# Recognition of a DUF3343 domain by a helical minibinder

The target is a DUF3343 domain-containing protein from a Deltaproteobacteria bacterium.

Target sequence: MKEKGKRATERPRLMETCDRLKSVLLLESIHQVIRVEKLLKARGLRIDLIPIPREISSDCGMAVELPLDAETEALRILEENRIPVRDLYVRDSRGTFQQRRP

Starting binder: PLQLVQIILDIIMESDDEREMEALLPLLKGLEREVDREIRRQRREIRRGKGDSRAVAIMLEILEDEKHLIRVMIRFARRRIEYLRRRRRRRSP

Co-folded model of the target and the binder:
């Protein structure tokens, strides 16, 4: 039997790579950060609060980080609840932030 | 208060002073205890059936959010302290 757990090294690593990529949502206020955290967690999404990375903004504050594969559902939930997204970034595999359209 | 949150986040993100960061933790824990005391005070007012229960409920929501933010900042500060300690040890001869 192939020991490597069902060929973890042979199967498409794109899905594993996407799971390690992160989306970072900047919101208009800390109040909105808390609101978004509560909303997304209630919907079962895995999210974390992080300090706003200095690479993307000189503002002092918090941002919402989530796996890239949850980004589309998160944005849909925010739109349904009429929560504006100030900025959206993705940290790529090299650790560089790329701005995206929310 | 949001102004205090911004000041504390700025210290956490910018300080390379391990002792400054270690001194920050008891301050944050003190703030958390003060917010907890106020939450308990407000809950007692609800249980006693005081007249303006809507205002108390709004105040509780604000206080719980403030407590949550303080706890997040404590987590950030602990991670920063751990990072600074590991960095110092890697650079020690």
């Amino acid at each position: 039997m192939k020991e490597k757990g069902k060929r973890a090294t042979e199967r498409p690593r794109l899905m594993e790579t996407c799971d390690r990529l992160k989306s970072v949502l900047l919101l208009e206020s800390i109040h909105q950060v808390i609101r978004v955290e509560k909303l997304l967690k209630a919907r079962g999404l895995r999210i974390d609060l992080i300090p706003i990375p200095r690479e993307i903004s000189s503002d002092c504050g918090m941002a919402v980080e989530l796996p890239l594969d949850a980004e589309t559902e998160a944005l849909r939930i925010l739109e349904e609840n009429r929560i504006p997204v100030r900025d959206l970034y993705v940290r790529d595999s090299r650790g560089t932030f790329q701005q995206r359209r929310p | 208060p949001l102004q205090l949150v911004q000041i504390i986040l700025d210290i956490i993100m910018e300080s390379d002073d391990e002792r400054e960061m270690e001194a920050l933790l008891p301050l944050l824990k003190g703030l958390e205890r003060e917010v907890d005391r106020e939450i308990r005070r407000q809950r007692r007012e609800i249980r006693r059936g005081k007249g303006d229960s809507r205002a108390v409920a709004i105040m509780l929501e604000i206080l719980e959010d403030e407590k949550h933010l303080i706890r997040v900042m404590i987590r950030f500060a602990r991670r920063r302290i751990e990072y600074l300690r590991r960095r110092r040890r890697r650079r020690s001869p």

The 93-residue binder rests its first and third helices on the target. From helix 1, Leu9 lies against the target's Gly61 and Met62, Asp10 against Cys60 and Met13 against Pro51, while Glu14 pairs with Arg54. From helix 3, Leu69, Val72 and Phe76 cover a hydrophobic patch formed by the target's Ile30, Ile34, Leu49, Ile50, Pro51 and Met62. Around this patch, the binder's Asp65, His68 and Arg75 make polar contacts with the target's Lys38, Glu37 and Asp48, respectively.

None of these binders has been made or assayed, and all structures and binding effects are computed. Each candidate carries substitutions in the binder and is compared with the parent, the best design up to that point.

## 1. Gln6Ile, Glu14Lys and Phe76Tyr

For these three substitutions, the model expects binding to fall. Ile6 settles against the target's Cys60, but Lys14 gives up the salt bridge to Arg54, and the binder's Arg80 now lies near that same positive charge. Tyr76 keeps the target's Ile50 and Pro51 while losing Leu49 and Met62, and the binder's Arg75 parts from Asp48. Both the charge reversal and a hydroxyl on a nonpolar patch are plausible costs.

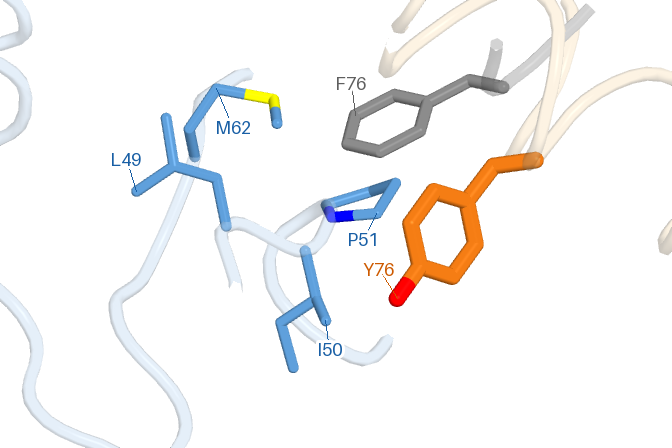
Phe76Tyr beside Leu49, Ile50, Pro51 and Met62, with the old side chain gray, the new one orange and the target's residues blue. Here and below, any dashes link polar atoms that lie close in one sampled model; some don't hold up in repeat predictions, and the text doesn't count them.

## 2. Met13Val

After Met13Val, the predicted affinity for the target is higher. Methionine touches only the target's Pro51, whereas valine also lies against Arg54 and gains a hydrogen bond to it involving the backbone. The shorter side chain probably allows a closer approach to this loop. The candidate becomes the parent.

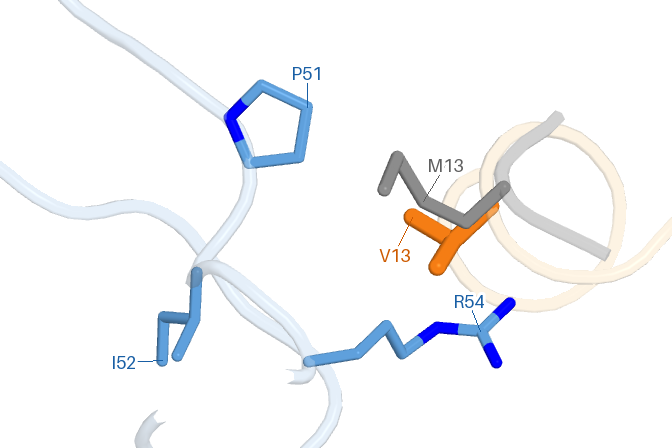
Met13Val with the target's Pro51, Ile52 and Arg54.

## 3. Arg79Lys

Once Arg79Lys is made, the modelled interaction with the target stays about as it is in the parent. Arg79 forms a salt bridge with the target's Asp48, while lysine finds no lasting partner; elsewhere, the binder's Leu2 reaches the target's His31. The bridge appears dispensable, perhaps because the binder's Arg75 serves the same aspartate. The parent is retained.

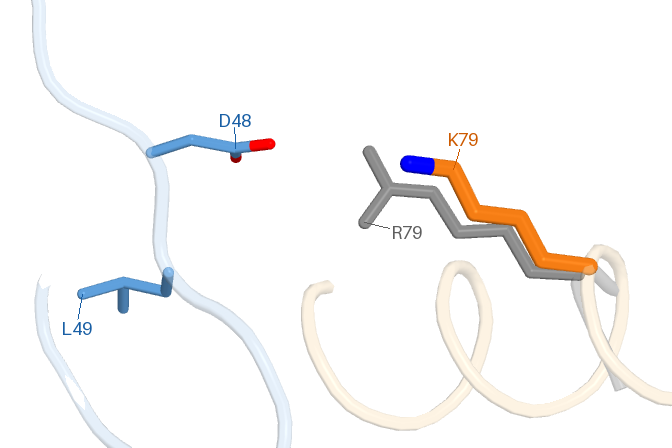
Arg79Lys near the target's Asp48 and Leu49.

## 4. Leu69Tyr

When Leu69Tyr is applied, contact with the target is predicted to weaken sharply. Leucine sits on the target's Ile30 and Met62. Tyrosine instead lies against Ile34 and Leu49 and hydrogen-bonds to Glu37, and the binder's Val72 also loses Met62. The ring seems too large for the leucine's place, and new hydrogen bonds, including one from the binder's Arg75 to the target's Leu49 backbone, do not make up for the lost packing.

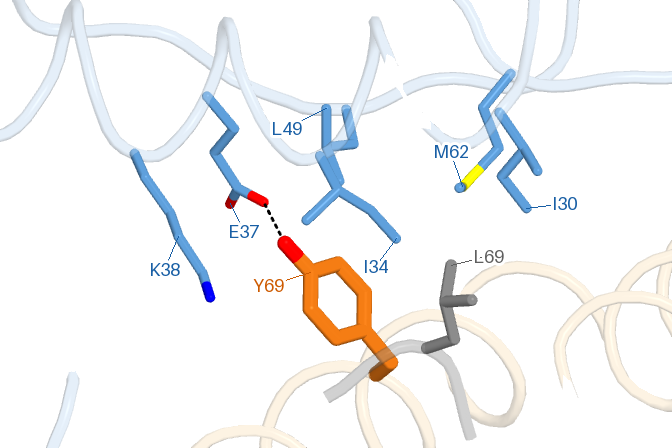
Leu69Tyr among the target's Ile30, Ile34, Glu37, Lys38, Leu49 and Met62.

## 5. Val72Gln

The Val72Gln variant brings no real gain or loss in predicted binding. Glutamine covers the target's Leu49 and Met62 as valine does, presumably with its methylene groups. The binder's Asp65 gains the target's Ile34, and Arg75 bonds to the Leu49 backbone, without net benefit. The position tolerates this polar side chain, but valine stays.

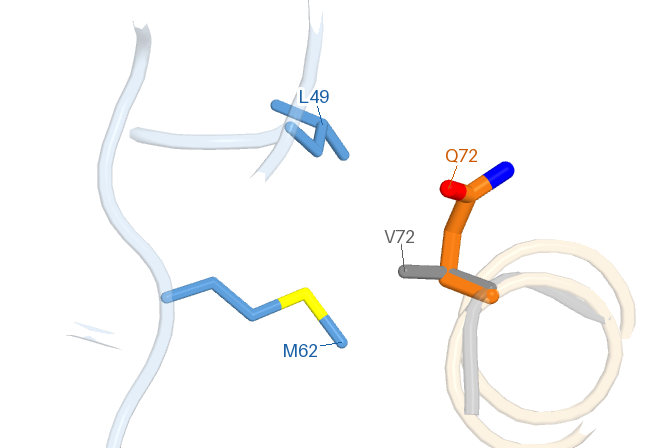
Val72Gln against the target's Leu49 and Met62, with the parent overlaid on the new pose.

## 6. Gln6Trp, Asp65Thr and His68Glu

For this combination, the model expects binding to fall steeply. It cannot place the candidate reliably, so only the parent's contacts offer clues. Asp65Thr removes the charge that pairs with the target's Lys38, and His68Glu turns a hydrogen-bond partner of the target's Glu37 into a like charge. Tryptophan also adds bulk where Gln6 grazes the target's Ile30 and Cys60. Any of these could contribute.

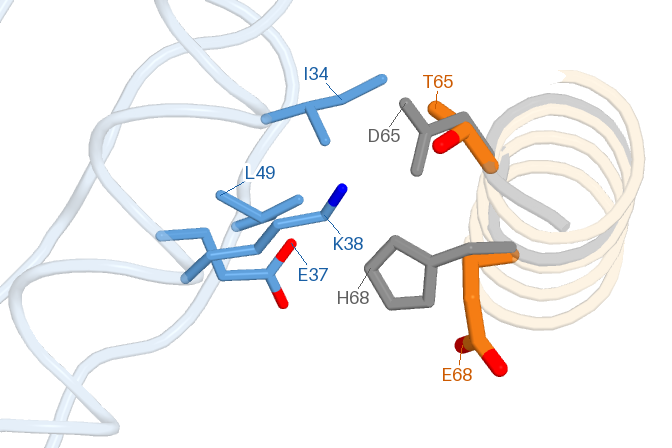
His68Glu and Asp65Thr overlaid on the parent's pose, with the target's Ile34, Glu37, Lys38 and Leu49.

## 7. Val5Arg, Gln6Trp and Met73Phe

After these substitutions, the computed affinity is lower. Trp6 spreads over the target's Ile30, Cys60 and Gly61, but Arg5 loses valine's light touch on Ile30, and Phe73, like methionine, only brushes Met62. Meanwhile the binder's Leu9 and Val72 both lose Met62. The added bulk may hold the helices away from the center of the patch.

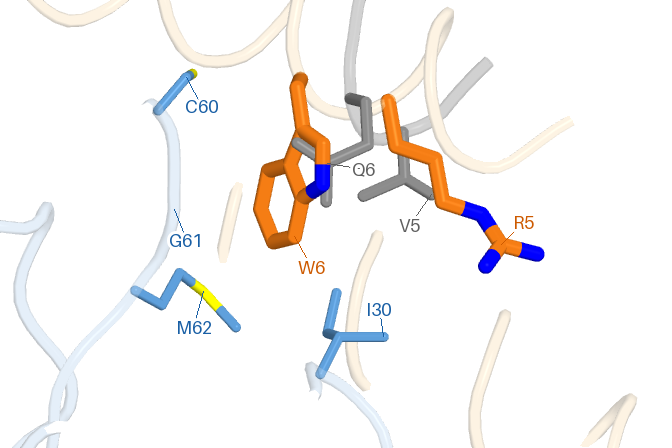
Gln6Trp and Val5Arg beside the target's Ile30, Cys60, Gly61 and Met62.

## 8. Leu9Ile, Glu14Ile and Met73Arg

Once these changes are made, the predicted interaction is undermined. Ile9 fails to keep leucine's hold on the target's Gly61 and Met62, and Ile14 trades the Arg54 salt bridge for contact with Pro51. Arg73 does lie against Met62, but this apparently cannot offset two lost contacts on helix 1.

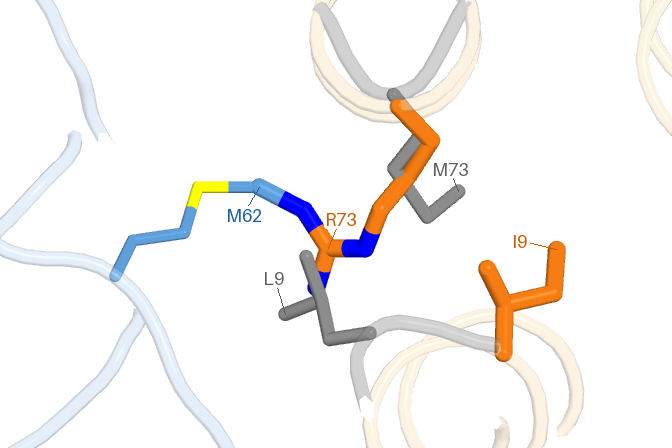
Leu9Ile and Met73Arg near the target's Met62, with the parent overlaid on the new pose.

## 9. Glu14Phe, Asp65Gln and Phe76Leu

When this set is applied, contact with the target is expected to weaken greatly. No dependable binding position emerges. The candidate lacks the acids that pair with the target's Arg54 and Lys38, as well as the ring that spans Leu49, Ile50, Pro51 and Met62. The individual costs cannot be separated.

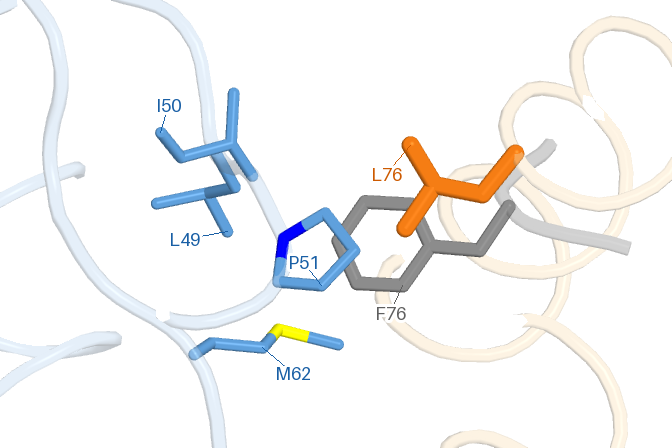
Phe76Leu with the target's Leu49, Ile50, Pro51 and Met62.

## 10. Asp10Pro, Arg75Asn and Phe76Leu

This variant is predicted to bind worse and is dropped. The binder shifts on the target: Leu76 retains only Pro51, Asn75 loses the Asp48 salt bridge, and Leu69 and Val72 both leave Met62. Pro10 rests on the target's Cys60, although proline tends to strain a helix. The pattern suggests that leucine covers too little of the phenylalanine's site, but the other substitutions may share the cost.

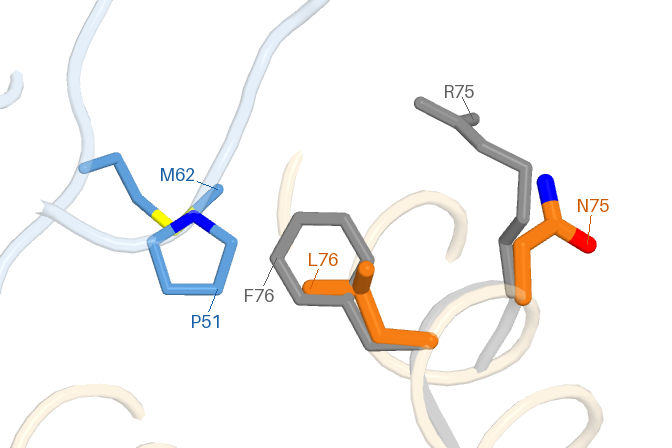
Phe76Leu and Arg75Asn with the target's Pro51 and Met62, the parent overlaid on the new pose.

## 11. Leu2Glu, Asp36Glu and Arg86Ala

For these substitutions, the model expects binding to rise. Leu2 has no stable partner, whereas Glu2 lies against the target's Ile30 and hydrogen-bonds to its backbone; the binder's Val5 also settles onto Ile30. A carboxylate suits an exposed backbone amide near the start of a target helix. Positions 36 and 86 make no lasting contact before or after, so Glu2 is the likeliest contributor, though it is not examined alone. All three pass into the new parent.

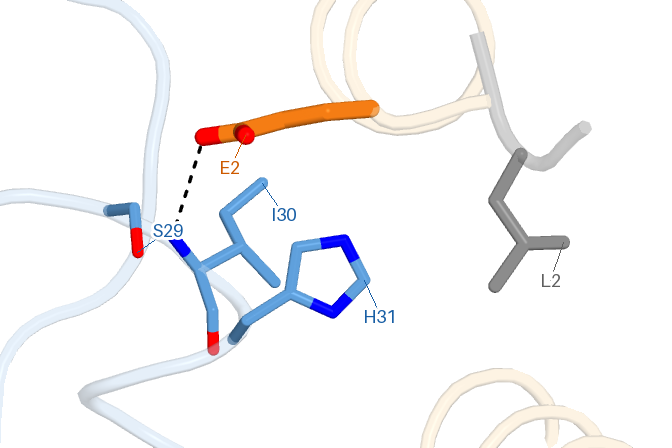
Leu2Glu at the target's Ser29, Ile30 and His31, with the earlier binder overlaid on the new pose.

## 12. Gln6Arg, Leu9Thr and Glu38Ala

After these changes, the predicted affinity is about the same. Arg6 keeps glutamine's contact with the target's Cys60 and adds a hydrogen bond to its backbone, but Thr9 touches Pro51 in place of Gly61 and Met62. The binder's residue 38 is away from the interface in either form. Gains and losses appear to cancel, and the parent stands.

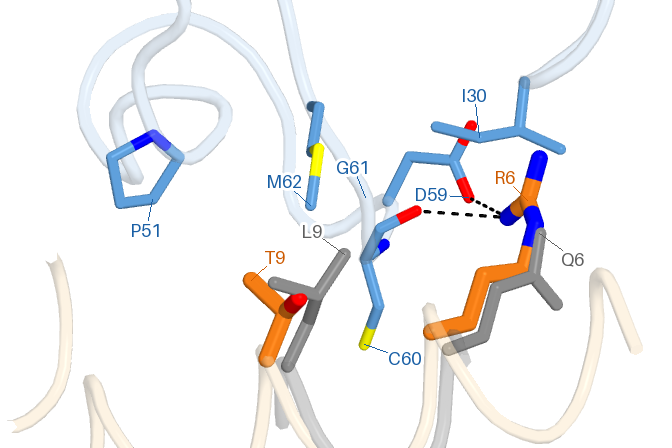
Leu9Thr and Gln6Arg with the target's Ile30, Pro51, Asp59, Cys60, Gly61 and Met62.

## 13. Leu9Thr, Asp10Gly and Glu38Ala

Once this trio is introduced, the modelled interaction is strengthened. Here Thr9 keeps leucine's contacts with the target's Gly61 and Met62 and adds a hydrogen bond to the Gly61 backbone. Gly10 only skims Cys60, which aspartate presses against. The binder's Val5 reaches the target's Met62, and its Glu61 pairs with the target's Lys38.

Candidate 12 shares Leu9Thr and Glu38Ala without a gain, so the setting matters. Removing the side chain at position 10 plausibly lets threonine approach the loop, although the absence of Arg6 could also count. This candidate becomes the parent.

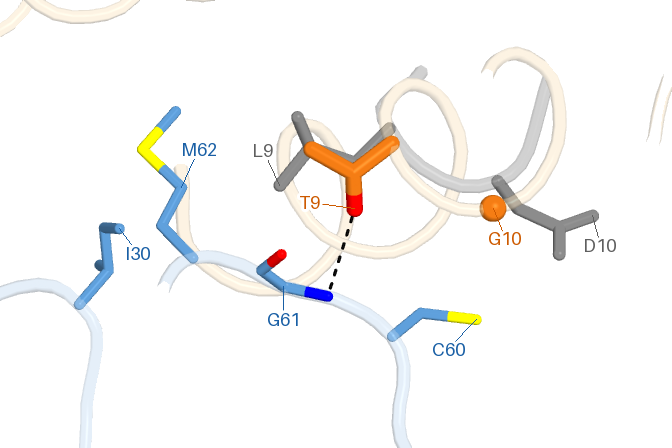
Leu9Thr and Asp10Gly beside the target's Ile30, Cys60, Gly61 and Met62.

## 14. Gly10Val

When Gly10Val is applied, the model indicates that contact with the target should weaken. Valine makes fuller contact with the target's Cys60, but the binder's Thr9 loses both its packing and its hydrogen bond at Gly61 and picks up Pro51, while Val5 leaves Met62. This single substitution supports the inference that room at position 10 lets the neighboring threonine seat itself.

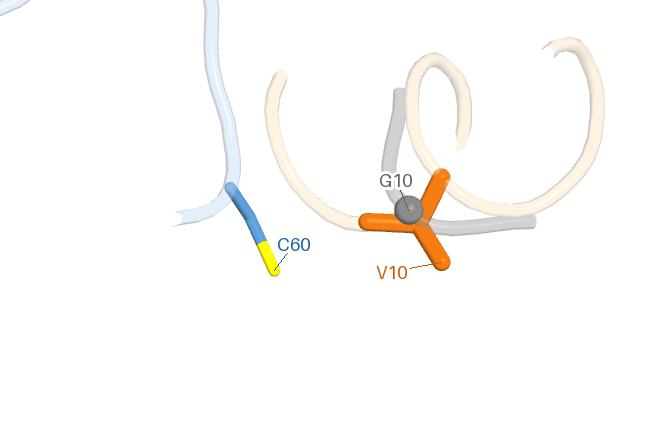
Gly10Val next to the target's Cys60.

## 15. Pro93Gln

The Pro93Gln variant shows essentially no gain or loss in predicted binding. Neither residue engages the target from the binder's C terminus. The salt bridge between the binder's Glu61 and the target's Lys38 lapses, which suggests that it contributes little. The parent is kept.

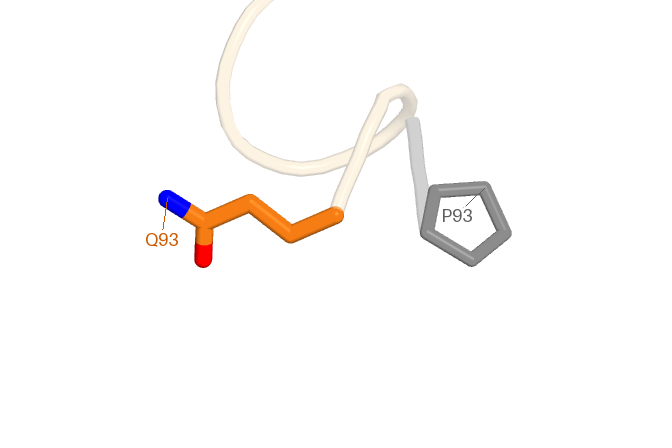
Pro93Gln, with the parent overlaid on the new pose and no target residue close enough to be drawn.

## 16. Gln6Lys

For Gln6Lys, the model expects binding to hold. Lysine lies against the target's Cys60 as glutamine does, probably through the aliphatic stem that both share. The binder's Glu61 again loses its salt bridge without evident cost. Glutamine stays.

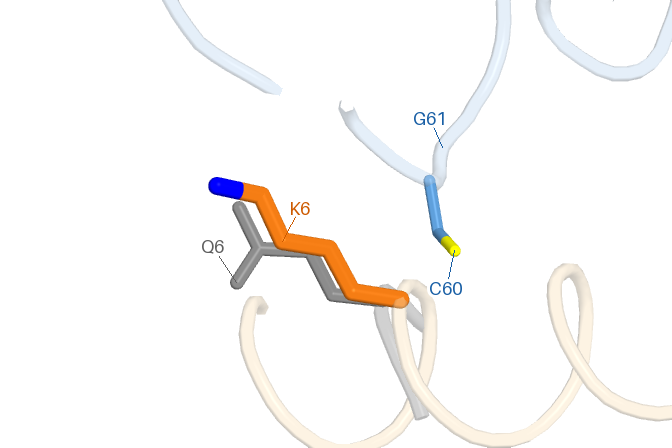
Gln6Lys by the target's Cys60 and Gly61.

## 17. Glu2Lys, Gln6Ala and Met73Phe

After these substitutions, the predicted affinity is much lower. Lys2 loses the glutamate's contacts with the target's Ser29 and Ile30, including the backbone hydrogen bond. Ala6 and Phe73 still touch Cys60 and Met62, respectively, but the binder's Val5 and Thr9 leave Met62, and Thr9 loses its bond to Gly61. Losing the Glu2 anchor may unseat helix 1, although the other changes cannot be excluded.

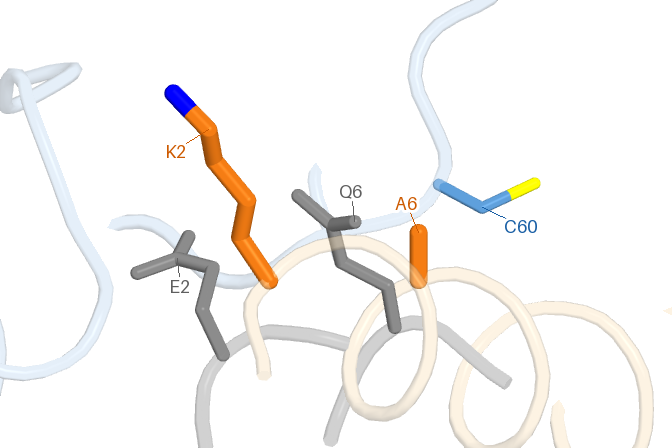
Glu2Lys and Gln6Ala near the target's Cys60, with the parent overlaid on the new pose.

## The resulting design

The best design is candidate 13, which carries Leu2Glu, Leu9Thr, Asp10Gly, Met13Val, Asp36Glu, Glu38Ala and Arg86Ala. It is predicted to bind far better than the starting design, and its interface is modelled with confidence.

Final sequence: PEQLVQIITGIIVESDDEREMEALLPLLKGLEREVERAIRRQRREIRRGKGDSRAVAIMLEILEDEKHLIRVMIRFARRRIEYLRARRRRRSP

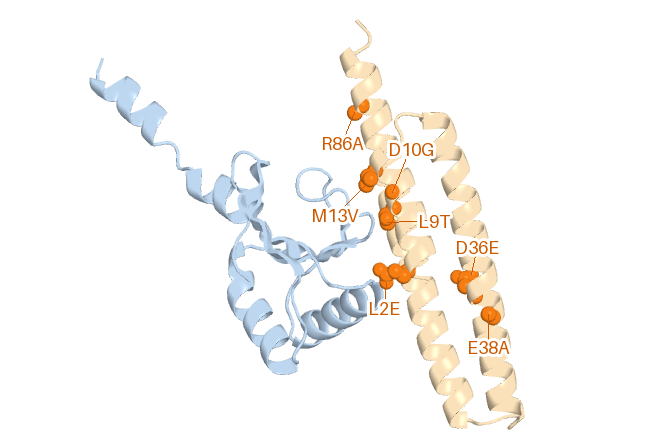
The final complex, with the target pale blue, the binder pale orange and the side chains that differ from the start as orange spheres.

## What the target asks of a binder

The predictions favor a close-fitting hydrophobic center around the target's Met62. On helix 3, this means leucine at 69, a side chain such as valine or glutamine at 72, and phenylalanine at 76 to span Leu49 through Pro51.

On helix 1, they favor compact residues and hydrogen bonds to the target's backbone: Glu2 and Val5 at Ile30, Thr9 at Gly61 with Gly10 leaving it room, and Val13 at Pro51 and Arg54. Around the rim, the favored designs keep Glu14, Asp65, His68 and Arg75 opposite the target's Arg54, Lys38, Glu37 and Asp48, although these are only ever changed in combinations. The salt bridges from the binder's Glu61 and Arg79 appear optional, and position 6 accepts lysine as readily as glutamine.

The clearest things to avoid are tyrosine at 69 and valine at 10. Combinations that remove Glu2, Glu14 or Asp65, or replace Phe76, also fare poorly, and a new contact is seldom predicted to pay when it comes at the expense of packing on the target's Met62.